# Residue replacements in a minibinder against SsrB

Target, the two-component sensor kinase SsrB from Alphaproteobacteria (possibly a single domain): MHEFEALAFDYAPMGLALTEHRIIRTCNQTFADMFGYGKEHLIGRSFRLLYGSDEEFHQIRDIGLKPLSQSLPYIDERLMRRADGTRIWCRFRARTLTPDMPLARTVLSFAPIDDTSKGPKLTPRERDVLLLLSQGQTSKEMARVLGLSPRTVEDVRARLLKKFKVKNVAVLLARLTGHRVSKL

Starting 63-residue minibinder: MSSKKFTESELRQLVIRAMVFRFLLREASRNGEVDSPEYKKFFKQYFKFFKKYGYDIYHYFFI

Predicted structure:
């Protein structure tokens, strides 16, 4: 009986951890392997070590507190850092065992995201324009925001369409959002 | 103002923005740019956006 529980925990097909006030109290073997640590190096350590910087950690540390305090699970995607410095995108899930004090005892899971959408490499300007397109801005509006001429913005827009091999912005955004927008 | 509801059009736009943010962050990470000032700017913008709107659009992109 106890050995079956240990096997199920250690070989669950996702990384599992239990924390108290963001300190790792236990984790399964999948979690340790996923992040490239020995379990003994993780126990007693702050969850901060799995993030790239103090700034990164502090920006996201409290995002999930509201749903947890309401006894709701919290789910997002997080970019984590392995022991060797490489980064890994994970589907993050959390639940608290102590809703009145959400961080007193929290159970966490991490699953690697299979990033099969291998898109083209974008320039900084192309990224800025793509983000503004997602907000529904016109070329004139984007030009004002970016300090560029409308013609320059249109050239960047055309380059994006060519890089993604799509006919227009509507198709581009549909490709990037998949089926999620169609549910609206 | 007990709860704020978005129109269907507003929700659609928020979901599009969220998905584009995630694409840009993943694209930068695939190209090894996660330590760049540009990535840090997008990272900060994404989490500020998600902190404000994430629960309103949660159903549409996590489940």
């Amino acid at each position: 009986m106890h050995e079956f529980e240990a096997l199920a925990f250690d070989y669950a097909p996702m990384g599992l951890a239990l924390t108290e006030h963001r300190i790792i109290r236990t984790c399964n073997q999948t979690f340790a392997d996923m992040f490239g640590y020995g379990k003994e190096h993780l126990i007693g350590r702050s969850f901060r070590l799995l993030y790239g910087s103090d700034e990164e950690f502090h920006q996201i540390r409290d995002i999930g507190l509201k749903p947890l305090s309401q006894s709701l699970p919290y789910i997002d995607e997080r970019l984590m850092r392995r022991a060797d410095g490489t980064r890994i995108w994970c589907r993050f899930r959390a639940r608290t065992l102590t809703p009145d004090m959400p961080l007193a005892r929290t159970v966490l899971s991490f699953a690697p995201i299979d990033d099969t959408s291998k898109g083209p490499k974008l320039t900084p300007r192309e990224r800025d324009v793509l983000l503004l397109l997602s907000q529904g801005q016109t070329s004139k509006e984007m030009a004002r925001v970016l300090g560029l001429s409308p013609r320059t913005v249109e050239d960047v827009r055309a380059r994006l369409l060519k890089k993604f091999k799509v006919k227009n912005v509507a198709v581009l955004l549909a490709r990037l959002t998949g089926h999620r927008v169609s549910k609206l | 103002m007990s709860s704020k509801k978005f129109t269907e059009s507003e929700l659609r736009q928020l979901v599009i923005r969220a998905m584009v943010f995630r694409f840009l962050l993943r694209e930068a990470s695939r190209n090894g740019e996660v330590d760049s000032p540009e990535y840090k700017k997008f990272f900060k913008q994404y989490f500020k956006f998600f902190k404000k709107y994430g629960y309103d659009i949660y159903h549409y992109f996590f489940i």

The binder's two helices lay against a largely helical site that included target I60, I63, R127, L131 and T177, plus strand residues I75, E77 and W89. All structures and binding changes were computed, not measured. Each round modified the parent, the best design up to that point.

## Helix 1 and neighbouring positions

Round 1 tested F21->Y/S29->M. F21 had rested against target L131, and S29 had hydrogen-bonded to target W89. Predicted affinity was essentially unchanged, so the parent stayed. Y21 retained its contact, while M29 lay against target L79, R87 and W89. This wider packing may have offset the loss of the hydrogen bond and of binder R26's salt bridge to target E77.

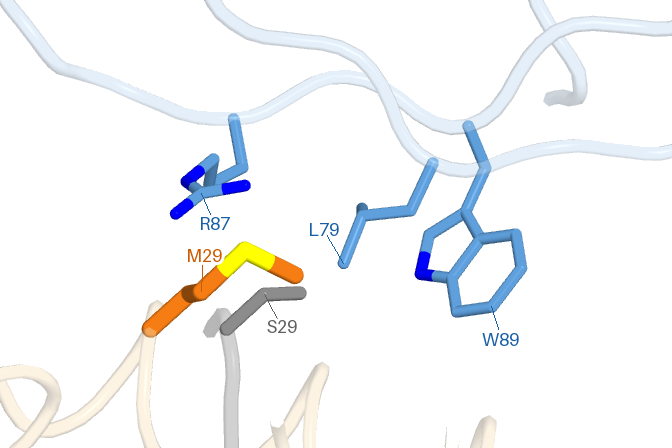
S29->M beside target L79, R87 and W89, with the old side chain gray, the new one orange and target residues blue. Each close-up shows one of several predicted models, with close polar atoms joined by dashes; only those that persist from model to model count as bonds in the text.

Round 2 introduced V20->I/K44->R/F47->Y. V20 had contacted target L130 and S134, K44 had grazed target Q59, and F47 had covered target I60 and I63. This binder was predicted to hold about as well as the parent, which remained. I20 also reached target L173 and L176, R44 paired with target E55, and Y47 kept the same partners. The added contacts brought no evident benefit.

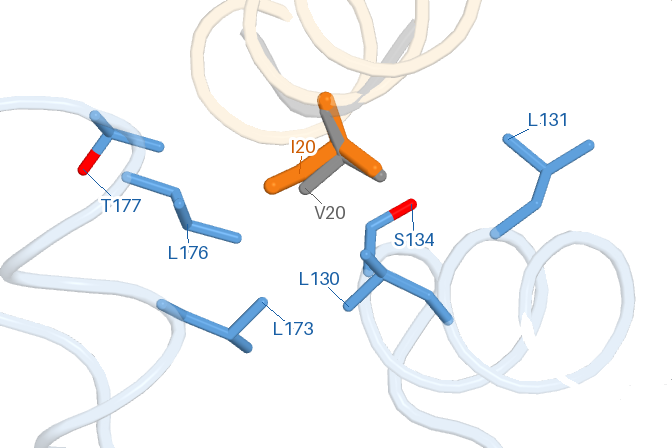
V20->I among target L130, L131, S134, L173, L176 and T177.

Round 3 made N31->Y/F61->Q. N31 had touched target K121, and F61 had brushed target R180. The modelled interface was plausibly as stable as before, and neither replacement was retained. Y31 added a hydrogen bond to the backbone of target G119, while Q61 had no persistent partner. Both positions appeared tolerant.

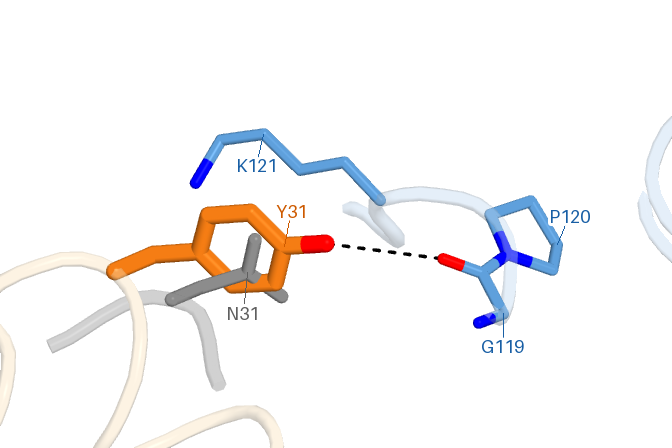
N31->Y near target G119, P120 and K121.

## The strands and the helical face

Round 4 combined Q13->R/R22->L/Y58->N. Q13 had hydrogen-bonded to the backbone of target S134, R22 had formed a salt bridge with target E77, and Y58 had leaned on target I75. Predicted affinity improved, making this the parent. R13 kept its bond and reached target Q135, L22 lay against target E77 and W89, and N58 hydrogen-bonded to the I75 backbone. A small amide can satisfy an exposed strand backbone, and leucine suits an aromatic neighbour, but the individual contributions were not separable.

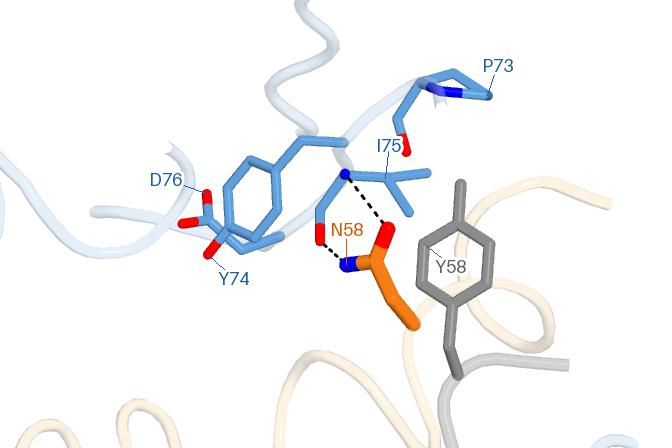
Y58->N beside target P73, Y74, I75 and D76.

Round 5 tested S2->G/M19->S/I63->G. S2 had no lasting contact, M19 had lain against target T177 and R180, and binder I63 had skimmed target K183. Binding was expected to roughly match the parent's, and the set was dropped. Neither glycine engaged the target, and S19 touched only T177, suggesting that methionine's bulk was dispensable.

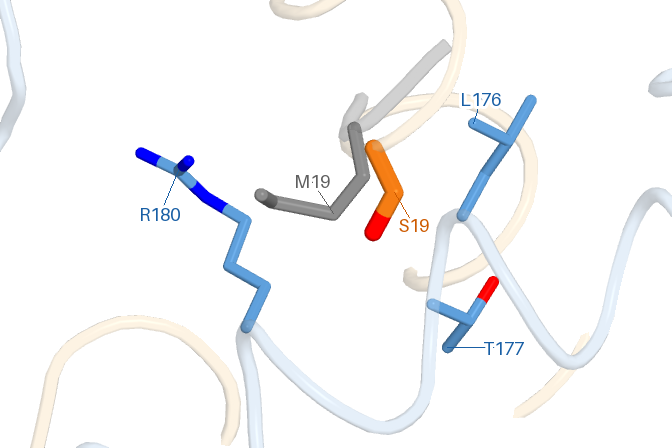
M19->S near target L176, T177 and R180.

Round 6 introduced E33->R/E38->L/K44->N. Both glutamates had formed salt bridges with target R127, E38 also lying near target P124 and D128, and K44 had only slight contact with target Q59. The computed interface was plausibly far less stable, so the parent stayed. R33 placed a positive charge beside R127, L38 touched it without pairing, and N44 remained marginal. Removing two acidic partners of that arginine at once was the likely cause.

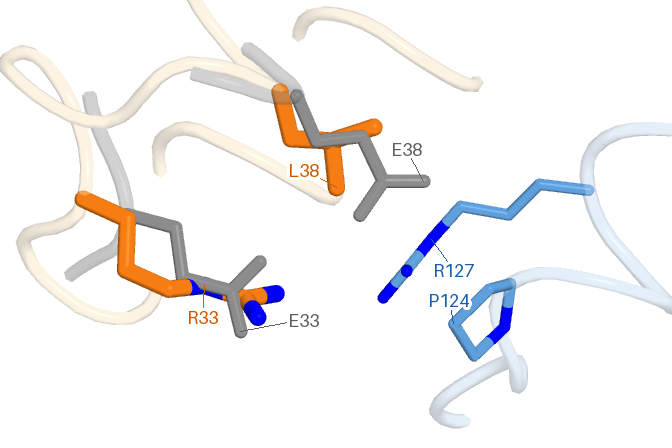
E38->L and E33->R beside target P124 and R127.

Round 7 made R17->T/F47->L. R17 had contacted target S134 and Q135, and F47 had covered target I60 and I63. Predicted affinity barely moved, and the parent was kept. T17 hydrogen-bonded to the S134 backbone, while L47 shifted to target Q59 and I60, leaving target I63 to binder K51. An aliphatic side chain apparently sufficed on this hydrophobic patch.

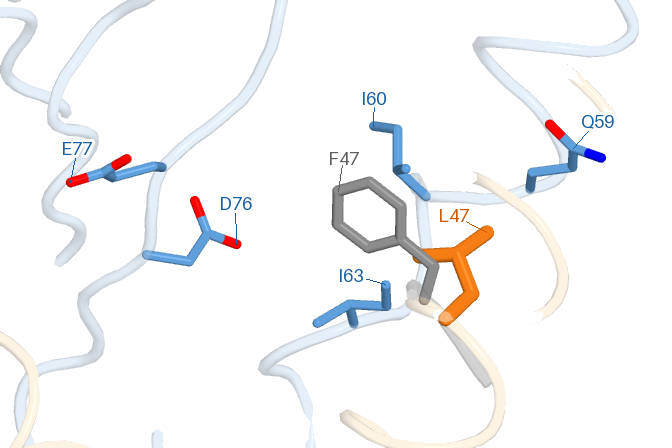
F47->L among target Q59, I60, I63, D76 and E77.

Round 8 combined E8->D/F61->R/F62->L. E8 had touched target L184, F61 had grazed target E77 and R180, and F62 had rested on target I75. The variant was modelled to bind about as well as the parent and was set aside. D8 lost its contact and R61 approached the like-charged target R91, but L62 still met I75, which may have mattered more.

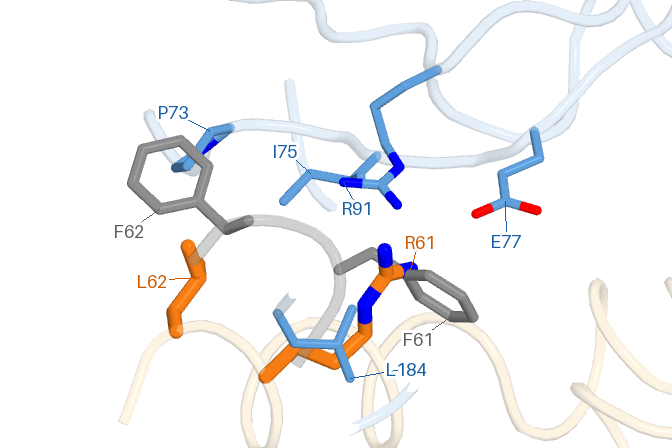
F62->L and F61->R near target P73, I75, E77, R91 and L184, with the old binder superimposed on the new pose.

Round 9 tested F21->R/F43->M/N58->F. F21 had contacted target L131, F43 had spanned target E56, Q59 and I60, and N58 had bonded to the target I75 backbone. The interface was plausibly less stable in the prediction, leaving the parent in place. R21 still touched L131, but M43 retained only E56, and F58 met I75 without a hydrogen bond. Reduced hydrophobic coverage, the missing bond or both could have been responsible.

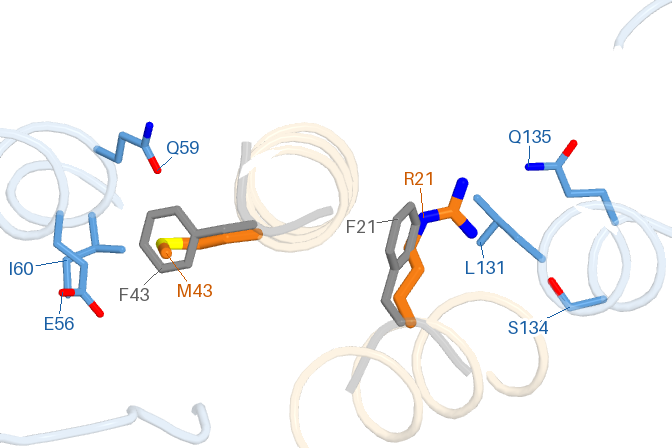
F43->M and F21->R with target E56, Q59, I60, L131, S134 and Q135.

## Around target R127 and R180

Round 10 introduced R17->A/E27->R/K51->D. R17 had touched target S134 and Q135, and K51 had brushed target I63. E27 had paired with target R127 and hydrogen-bonded to the backbone of target L122. Predicted affinity fell sharply, and the set was discarded. A17 kept only Q135, D51 made no stable contact, and R27 bonded instead to the backbones of target G119 and P120. Binder K41 also lost its salt bridge to target D128. Charge reversal at 27 was the leading suspect.

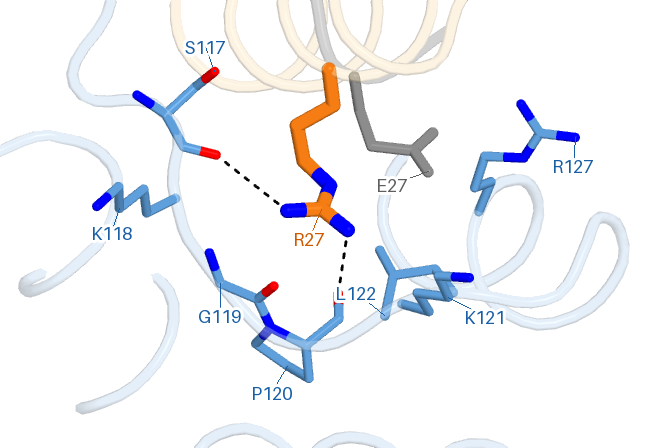
E27->R beside target residues S117 through L122 and R127.

Round 11 made I16->L/N31->H/E33->R. I16 had contacted target S134, L173 and T177, N31 had met target K121, and E33 had paired with target R127. This binder was predicted to hold about as well as the parent, which stayed. L16 and H31 preserved their contacts, while R33 again sat near R127. Reversing this charge was therefore tolerated with E27 and E38 intact, pointing to E38->L, alone or in combination, as the likelier problem in round 6.

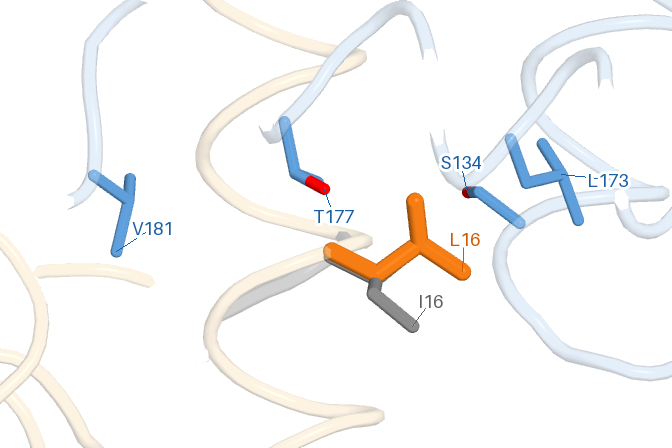
I16->L among target S134, L173, T177 and V181.

Round 12 combined M19->S/R30->A/F61->L. M19 had lain against target T177 and R180, R30 had skimmed target D115, S117 and G119, and F61 had grazed target E77 and R180. The modelled interface was plausibly more stable, and this design became the parent. A30 remained peripheral, while S19 and the L61 backbone both hydrogen-bonded to R180. Smaller side chains may have let that arginine settle against the binder. Because M19->S had produced neither this bond nor a gain in round 5, any benefit from it probably depended on the accompanying replacements.

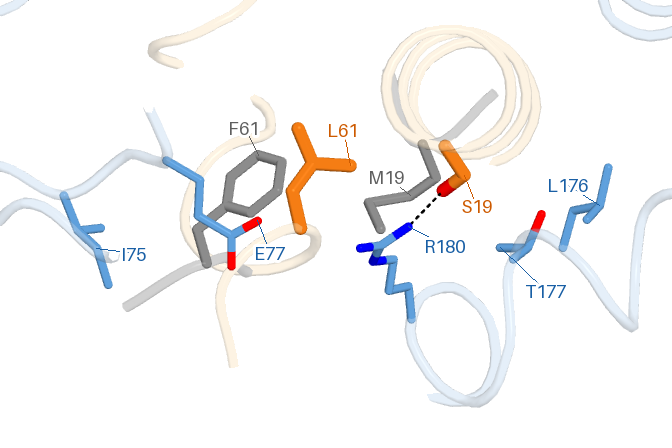
M19->S and F61->L near target I75, E77, L176, T177 and R180.

## Packing along both helices

Round 13 tested R17->M/F42->Y/Y55->F. R17 had contacted target S134 and Q135, and F42 target R127 and L131. Y55 had hydrogen-bonded to the target I63 backbone and touched target G64, K66, P67 and Y74. Computed affinity stayed about level, so the parent was retained. M17 kept its partners and Y42 added hydrogen bonds to target D128, but F55 met only P67. Gaining one hydroxyl may have balanced losing the other.

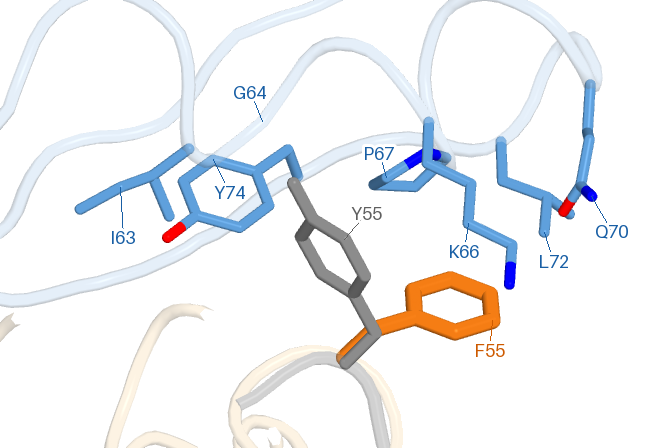
Y55->F with target I63, G64, K66, P67, Q70, L72 and Y74.

Round 14 introduced V15->F/E27->R/F62->I. V15 had touched target R180 and V181, E27 had engaged target L122 and R127, and F62 had spanned target I75, D76, E77 and R91. Binding was predicted to be far weaker, and the parent stayed. F15 added target T177, but binder E8, L11 and R12 lost contacts with target L184 or V181, and I62 kept only I75. R27 again turned to target G119 and P120. Although never isolated, E27->R had accompanied a large loss both times, implicating its broken salt bridge.

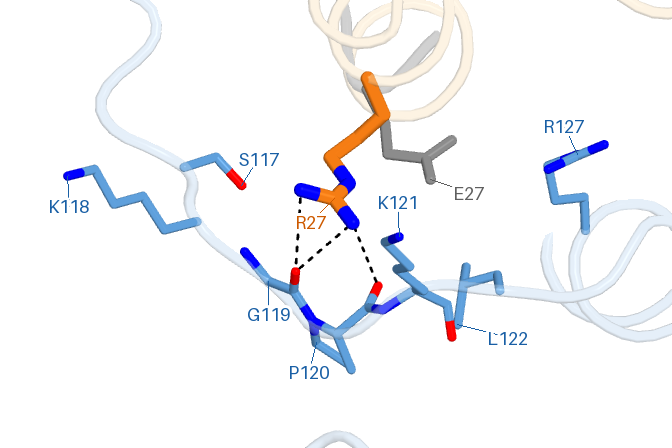
E27->R near target R127 and the stretch from S117 to L122.

Round 15 made A28->M/F50->M. A28 had no consistent partner, while F50 had contacted target I63, Y74 and D76. The predicted interface was plausibly more stable, and both replacements were kept. M28 lay against target R127, while M50 only brushed I63. Binder Y55 gained a hydrogen bond to target Q70, and E27 settled against target L122. Methionine packing along the arginine's aliphatic stem may have helped, though neither replacement was tested alone.

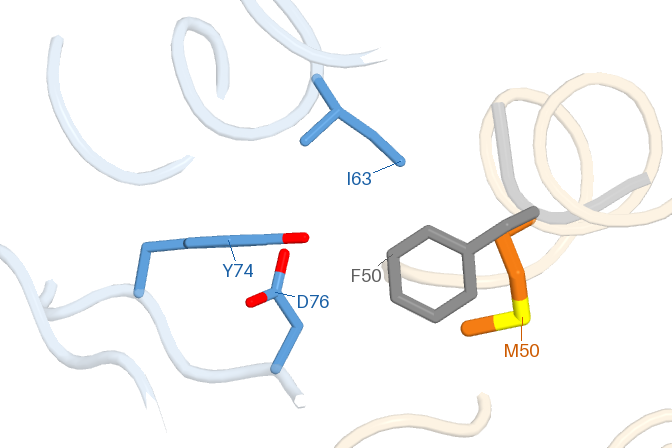
F50->M beside target I63, Y74 and D76.

## The resulting interface

The best design carried Q13->R/M19->S/R22->L/A28->M/R30->A/F50->M/Y58->N/F61->L. It was predicted to bind far better than the start, with a confidently modelled interface.

Its sequence: MSSKKFTESELRRLVIRASVFLFLLREMSANGEVDSPEYKKFFKQYFKFMKKYGYDINHYLFI

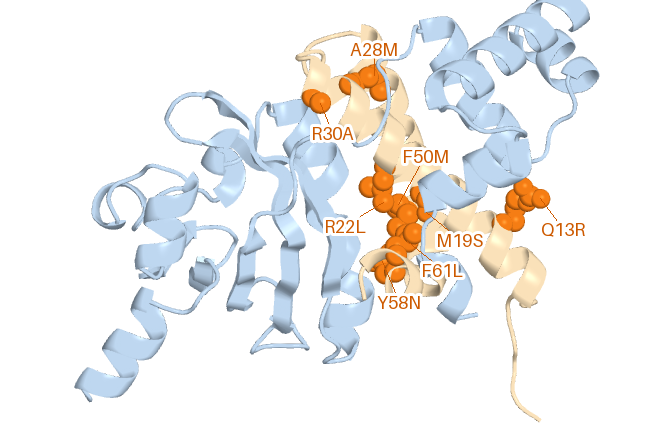
The final complex, with the target pale blue, the binder pale orange and side chains differing from the start as orange spheres.

The predictions favored acidic residues at binder positions 27 and 38 facing target R127, with methionine at 28 alongside. Nonpolar side chains at binder 16, 20, 21, 23 and 42 covered the surface around target L130, L131, L173 and L176, while those at 43 and 47 covered the helix bearing target Q59, I60 and I63. The favored combinations also placed asparagine at 58 against the target I75 backbone, and serine at 19 with leucine at 61 beside target R180.

Binder positions 17, 31 and 33 appeared more permissive, and extra contacts alone did not ensure a predicted gain. The computed outcomes argued against arginine at 27, against removing the acids at 33 and 38 together, and, more tentatively, against giving up the aromatics at 21 and 43 along with the hydrogen bond at 58.